# Antibody Fv variants against UPF0437 protein asl1434

The starting design is an antibody Fv that sits across a mostly helical surface of UPF0437 protein asl1434 from Nostoc sp.

Target sequence: MQVEETSIEEIQTKIKRLNSKAGQMKMDLHDLAEGLPTDYTQLMDVAAATYEIYRQLDELKQELKKLENAK

Starting design: VH: EVQLVESGAEVKKPGSSVKVSCKASGDTFDFDILSWVRQAPGQGLEWMGGIYTFYGKANYAQKFQGRVTITADESTSTAYMELSSLRSEDTAVYYCARVTRAPRRKHRLFYIMDVWGQGTTVTVSS VL: QSALTQPASVSGSLGQSVTISCTGSSSDVGLMSGISWYQQHPGKAPNLMIYDTDRASGVSNRFSGSKSGNTASLTISGLQAEDEADYYCSSFTSIKRFVFGGGTKLTVL

Structure prediction before any mutation:
Amino acid sequence: MQVEETSIEEIQTKIKRLNSKAGQMKMDLHDLAEGLPTDYTQLMDVAAATYEIYRQLDELKQELKKLENAK
Amino acid sequence: EVQLVESGAEVKKPGSSVKVSCKASGDTFDFDILSWVRQAPGQGLEWMGGIYTFYGKANYAQKFQGRVTITADESTSTAYMELSSLRSEDTAVYYCARVTRAPRRKHRLFYIMDVWGQGTTVTVSS
Amino acid sequence: QSALTQPASVSGSLGQSVTISCTGSSSDVGLMSGISWYQQHPGKAPNLMIYDTDRASGVSNRFSGSKSGNTASLTISGLQAEDEADYYCSSFTSIKRFVFGGGTKLTVL
């Protein structure tokens, strides 16, 4: 249906944007880890933000798969 | 080049709420974190809180906990700060600021407020 | 009261140097690990000058930052009239915590 194709395009666009943000957060997490124990007070925030990006990506990829399998 | 444009000046009565908007240039946020900072007349800068724009998790300075709500709408690249139960002491200029990583240094993670909105004057008077 | 302490005012003559201090408590974990400096002219938004000990893009080399123990310092050499402004130090310990010092008014004599 047209509603499902529009939703597929919107989900794909959001996945692309989140993948870009995920790349940025991976680099931040990498630099933080290499500098430990320096800045260890940032560990929980950076890890939580990175986790949330991937949680959202997982959710969107599962939704995309459901919509694509429905037609 | 990111620019932050805030909503216009507001005059409010005590006990009411104000919601200030901050629009980032472009179709979506190009950055992950946005902060709100206020400045009462003749006073210093005071951090109010900040938000991860992509995940909606906001954090507030203890002083404002319970009265301030910070939100972001990625689809319009707009962040909002709402302050409730206004008092005359809330008369101030309210700035939004982009929080970004300082130029990369190996083994360091350092964030700065490098782009600021023009400020929104909120006057609370009876 | 701010966790970061600055003098309320400093002054210096044209061409001289001035130093503005920013001191925090050692008991506040991470407070002094990431200090930035902002300049604010009347009626304008703050402008980033120094992060840690590095100058922000476009900032004159007359501005320098340093840190020793629990005190960060902003030094402005060769004072010019346009340096007259308010200066704020700021700490970043996480997205959950930014702190500004009380600010220092610099008067150029």

Numbering runs sequentially along each chain, without an antibody scheme. All structures and outcomes here are computed predictions, with no experimental test behind them.

Heavy-chain CDR-H2 lays Tyr52, Phe54 and Tyr55 around target Ala49, while CDR-H1 meets target Arg17 and Lys21. In CDR-H3, arginines pair with target Asp28, Asp31 and Asp39, and heavy-chain Leu109 rests against target Leu32. Light-chain CDR-L3 covers target Gln42 and Asp45. Each trial is compared with the parent, meaning the best design up to that point.

## Trial 1: heavy-chain Y52E

Heavy-chain Tyr52 in CDR-H2 rests on target Ala49. With glutamate there, the design ranks about the same, and the parent stays.

Glu52 only grazes Ala49. Heavy-chain Phe54 trades several contacts for one with target Arg17, and heavy-chain Asp30 pairs with target Lys21, so gains may offset losses.

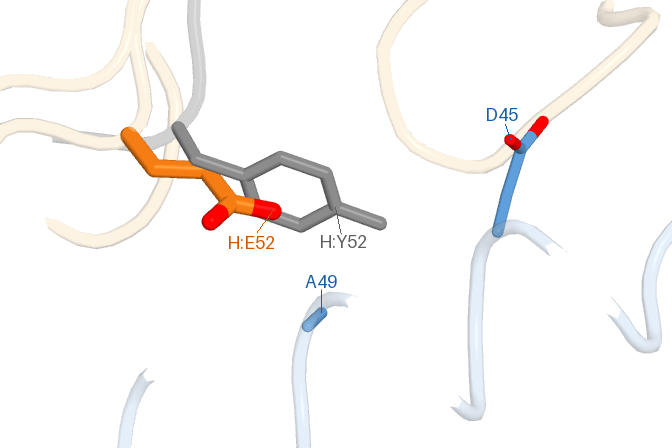
Heavy-chain Y52E near target Asp45 and Ala49, with the old side chain gray, the new one orange and target residues blue. Throughout, dashed lines are the polar contacts of just the one model drawn; only those that persist from model to model count as bonds in the text.

## Trial 2: heavy-chain Y55I and H107R

Heavy-chain Tyr55 lies against target Ala49 and Glu52. His107 in CDR-H3 contacts target Glu34 and Gly35, hydrogen-bonding to the Glu34 backbone. The double swap is expected to be a stronger binder and becomes the parent.

Ile55 keeps both contacts, adds target Ile53 and Gln56, and makes a backbone hydrogen bond to Gln56, which heavy-chain Phe54 gives up. Arg107 retains only the packing against Glu34. A compact hydrophobic side chain may fit this helix better at 55, but neither swap is tested alone.

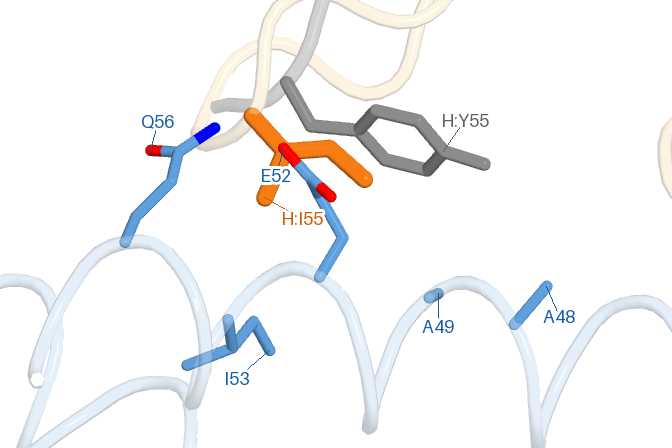
Heavy-chain Y55I beside target Ala49, Glu52, Ile53 and Gln56.

## Trial 3: light-chain G34Y and K96F

Light-chain Gly34 in CDR-L1 has no lasting target contact, while Lys96 in CDR-L3 forms a salt bridge with target Asp45. The pair ranks level with the parent and is not kept.

Tyr34 hydrogen-bonds to target Asp39, and Phe96 leans on Asp45. Losing the salt bridge and several heavy-chain Ile55 contacts may cancel those gains.

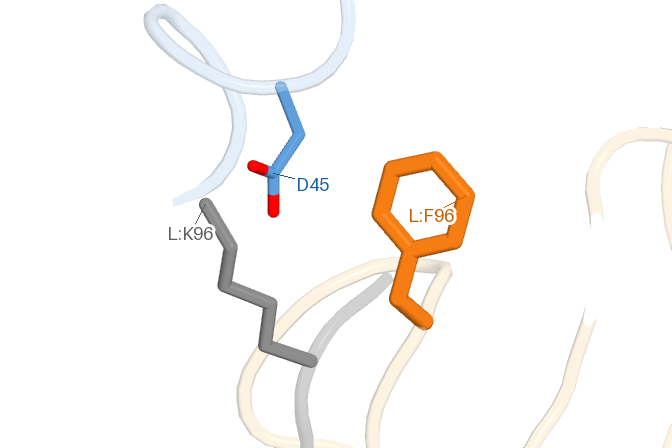
Light-chain K96F next to target Asp45.

## Trial 4: light-chain T93L

Light-chain Thr93 in CDR-L3 just brushes target Gln42. The leucine variant ranks higher and is carried forward.

Leu93 packs against target Thr41 and makes a backbone hydrogen bond to it. The longer nonpolar side chain probably helps seat the loop there, even though light-chain Lys96 loses its salt bridge to target Asp45.

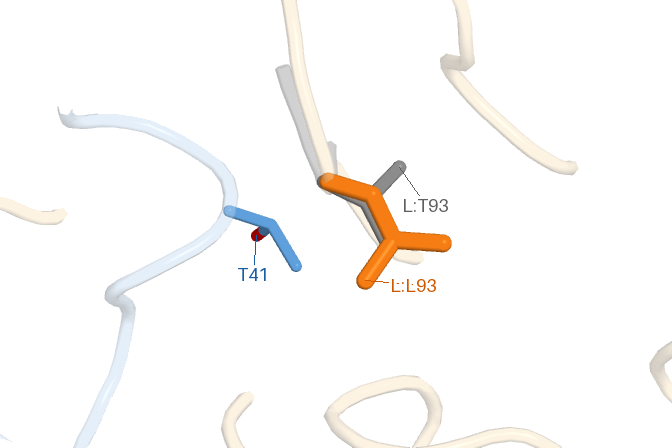
Light-chain T93L beside target Thr41.

## Trial 5: heavy-chain R107K

In the current parent, heavy-chain Arg107 lies against target Asp31 and forms a salt bridge with it. Lysine leaves the ranking essentially unchanged, so arginine stays.

Lys107 contacts target Glu34 instead. Either positive side chain seems acceptable beside this acidic stretch.

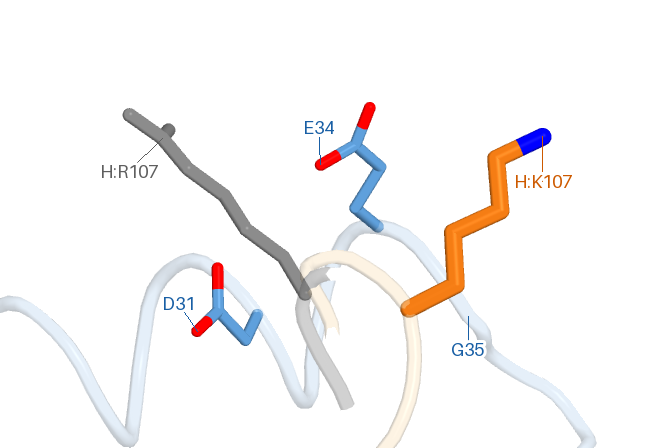
Heavy-chain R107K near target Asp31, Glu34 and Gly35, with the old binder overlaid on the new pose.

## Trial 6: heavy-chain K106R and light-chain K96F

Neither heavy-chain Lys106 in CDR-H3 nor light-chain Lys96 now touches the target consistently. The variant ranks about the same, and the parent is retained.

Arg106 skims target Asp31, and Phe96 finds no stable partner. Both probably sit too far toward the edge to matter much here.

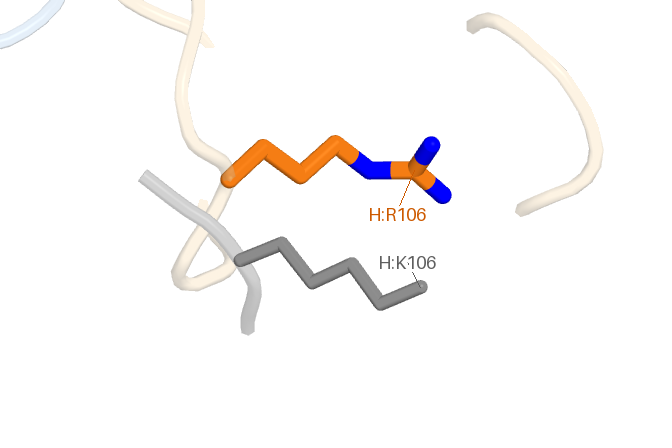
Heavy-chain K106R, with no target residue near enough to draw.

## Trial 7: heavy-chain F54M and light-chain S33R

Heavy-chain Phe54 packs against target Lys21 and Ile53 and has a backbone hydrogen bond to Lys14. Light-chain Ser33 in CDR-L1 hydrogen-bonds to target Asp39. This variant is expected to be a much weaker binder and is dropped.

Met54 still reaches Lys21 and Ile53, while Arg33 contacts target Thr38 and forms a salt bridge with Asp39. However, heavy-chain Glu74 and Arg101 lose their salt bridges to target Arg17 and Asp31, respectively. Losing the flat ring or accommodating a long arginine could each be responsible.

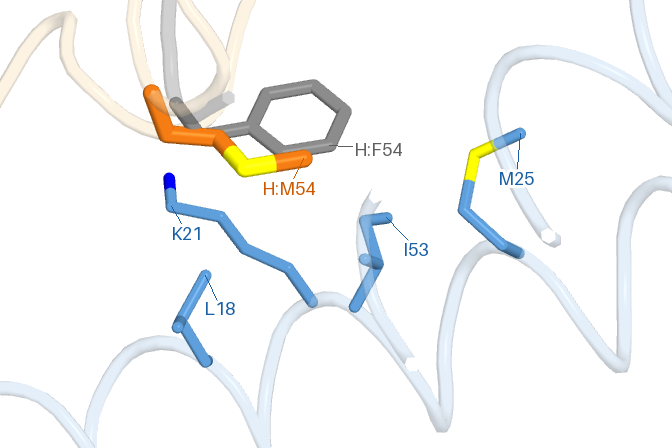
Heavy-chain F54M among target Leu18, Lys21, Met25 and Ile53.

## Trial 8: heavy-chain L109I

Heavy-chain Leu109 in CDR-H3 nestles against target Asp28, Leu32 and Gln42. Isoleucine ranks lower, so leucine stays.

Ile109 touches the same residues and adds backbone hydrogen bonds to target Asp39 and Gln42, so the local contacts do not explain the drop. Branching closer to the backbone may fit less comfortably. Farther off, heavy-chain Glu74 loses its salt bridge to target Arg17.

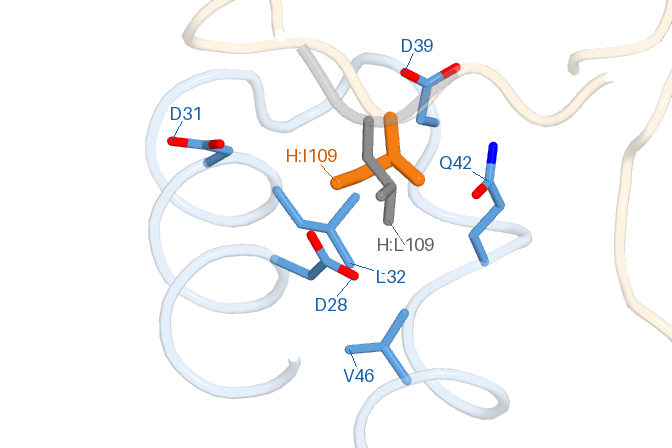
Heavy-chain L109I with target Asp28, Leu32, Asp39 and Gln42.

## Trial 9: heavy-chain I55F and R107V

Heavy-chain Ile55 covers target Ala49, Glu52, Ile53 and Gln56, and heavy-chain Arg107 pairs with target Asp31. Swapping both ranks far lower, and the parent stands.

Phe55 loses Ala49, as does heavy-chain Tyr52. Val107 touches target Gly35 and Thr38 and cannot form a salt bridge. Extra bulk at 55, lost charge at 107 or both may account for the result.

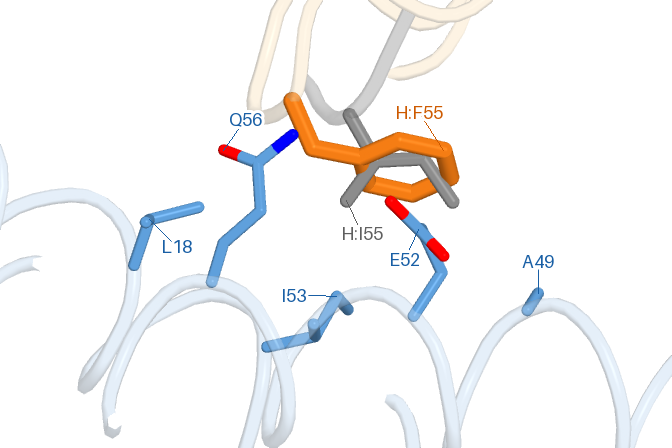
Heavy-chain I55F near target Ala49, Glu52, Ile53 and Gln56.

## Trial 10: heavy-chain R107G and light-chain I95S

Heavy-chain Arg107 pairs with target Asp31, while light-chain Ile95 in CDR-L3 meets target Asp45 through packing and a backbone hydrogen bond. The variant is expected to be a weaker binder and is set aside.

Gly107 makes only glancing contacts, and Ser95 keeps the hydrogen bond without the packing. Both swaps remove side-chain contact, so either could contribute.

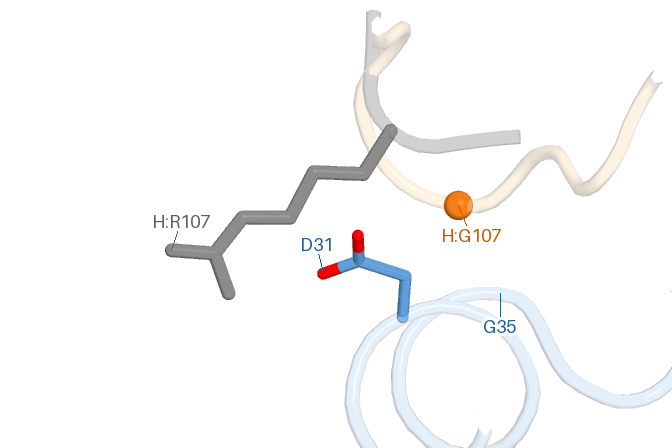
Heavy-chain R107G near target Asp31 and Gly35, with the old binder overlaid on the new pose.

## Trial 11: heavy-chain Y52N

Heavy-chain Tyr52 still rests on target Ala49. With asparagine, the design ranks far lower and is discarded.

Asn52 hardly reaches Ala49, heavy-chain Phe54 loses target Ile53, and heavy-chain Ile55 loses Ala49. CDR-H2 may be loosened, but glutamate sheds similar contacts in trial 1, on an earlier parent, without a penalty. The contacts leave that difference unexplained.

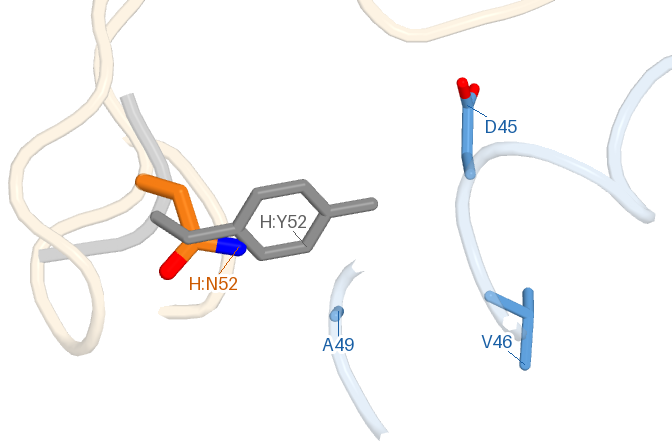
Heavy-chain Y52N beside target Asp45, Val46 and Ala49.

## Trial 12: heavy-chain D32F

Heavy-chain Asp32 in CDR-H1 forms a salt bridge with target Lys21 and a hydrogen bond with Gln24. Phenylalanine ranks about level and is not adopted.

Phe32 only brushes Lys21. Meanwhile, heavy-chain Asp30 pairs with target Arg17 and heavy-chain Phe31 meets target Ser20, suggesting that the rest of the loop compensates.

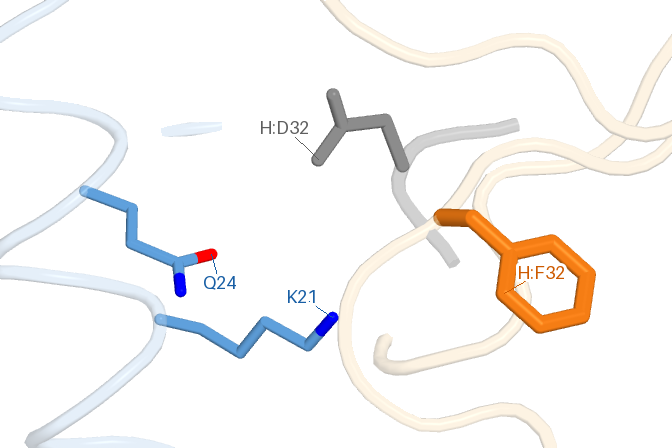
Heavy-chain D32F near target Lys21 and Gln24.

## Trial 13: light-chain G34Y and K96F

The swaps from trial 3 return on a parent carrying light-chain Leu93, where neither Gly34 nor Lys96 holds a target contact. The result is expected to be a stronger binder and becomes the parent.

Tyr34 both hydrogen-bonds to and packs against target Asp39, which loses its salt bridge with heavy-chain Arg108. Phe96 merely grazes target Asp45. Unlike in trial 3, Lys96 has no salt bridge to give up, which may explain the difference. The contacts and trial 6 point toward Tyr34, but it is never tested alone.

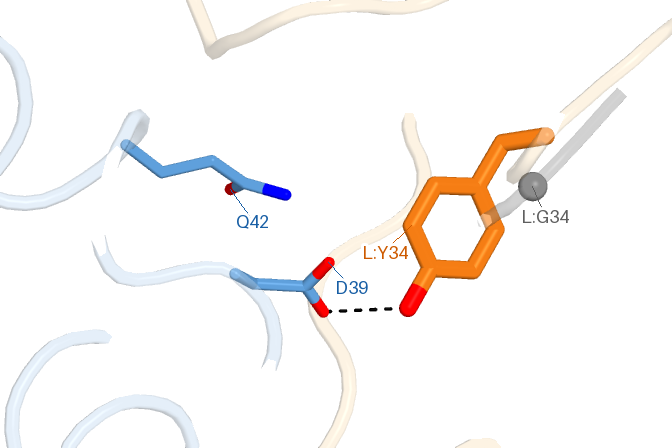
Light-chain G34Y beside target Asp39 and Gln42.

## Trial 14: heavy-chain V99E and light-chain F96Y

Heavy-chain Val99, at the base of CDR-H3, makes no regular target contact, and light-chain Phe96 skims target Asp45. The pair ranks lower and is not kept.

Neither new residue engages the target consistently, and heavy-chain Asp32 loses its hold on target Lys21. The effect is probably indirect, perhaps through added polarity disturbing how the loops are supported.

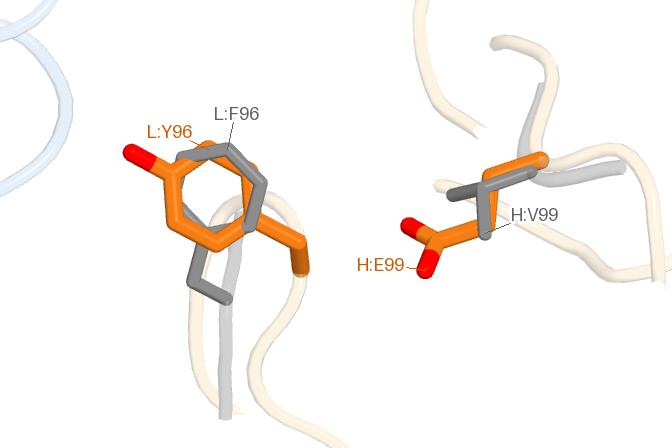
Light-chain F96Y and heavy-chain V99E, with no target residue near enough to draw.

## Trial 15: heavy-chain Y52I

Heavy-chain Tyr52 now contacts target Met25 as well as Ala49. Isoleucine ranks about the same, so tyrosine stays.

Ile52 makes only faint contact with Ala49, while heavy-chain Asp30 and Asp32 gain salt bridges to target Lys21 and Arg17, respectively. As with glutamate, CDR-H1 may make up for the missing ring.

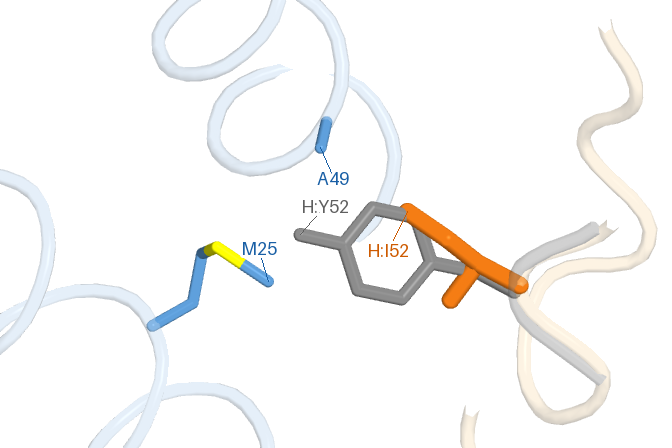
Heavy-chain Y52I near target Met25 and Ala49.

## The resulting design and what the target wants

The best design is the one from trial 13, carrying heavy-chain Y55I and H107R with light-chain G34Y, T93L and K96F. It ranks far higher than the start, and its interface is predicted with confidence.

Final design: VH: EVQLVESGAEVKKPGSSVKVSCKASGDTFDFDILSWVRQAPGQGLEWMGGIYTFIGKANYAQKFQGRVTITADESTSTAYMELSSLRSEDTAVYYCARVTRAPRRKRRLFYIMDVWGQGTTVTVSS VL: QSALTQPASVSGSLGQSVTISCTGSSSDVGLMSYISWYQQHPGKAPNLMIYDTDRASGVSNRFSGSKSGNTASLTISGLQAEDEADYYCSSFLSIFRFVFGGGTKLTVL

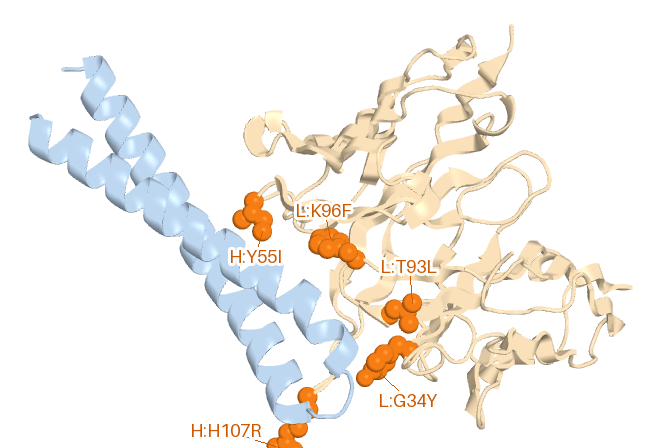
The whole final complex, with the target pale blue, the binder pale orange and side chains that differ from the start as orange spheres.

The predictions favor hydrophobic packing from CDR-H2. Heavy-chain Phe54 sets its ring against target Leu18, Lys21, Met25 and Ile53, with the compact heavy-chain Ile55 alongside at target Glu52, Ile53 and Gln56. In CDR-H3, leucine is preferred over isoleucine at heavy-chain 109, against target Leu32.

Around this packing, they favor complementary charges and hydrogen bonds. Heavy-chain Arg101 and Tyr111 engage target Asp28, and arginine or lysine at heavy-chain 107 suits target Asp31 and Glu34. Heavy-chain Asp32 and framework Glu74 face target Lys21 and Arg17, although Asp32 is replaceable. Light-chain Tyr34 meets target Asp39, and light-chain Ser94 and Arg97 hold target Asp45. Leucine is favored over threonine at light-chain 93, though in the final model target Thr41 is contacted by light-chain Val29 and Arg97.

The clearest swaps to avoid are heavy-chain Y52N and L109I. The predictions also disfavor, though only as members of pairs, heavy-chain F54M, I55F, V99E, R107V and R107G, and light-chain S33R, I95S and F96Y.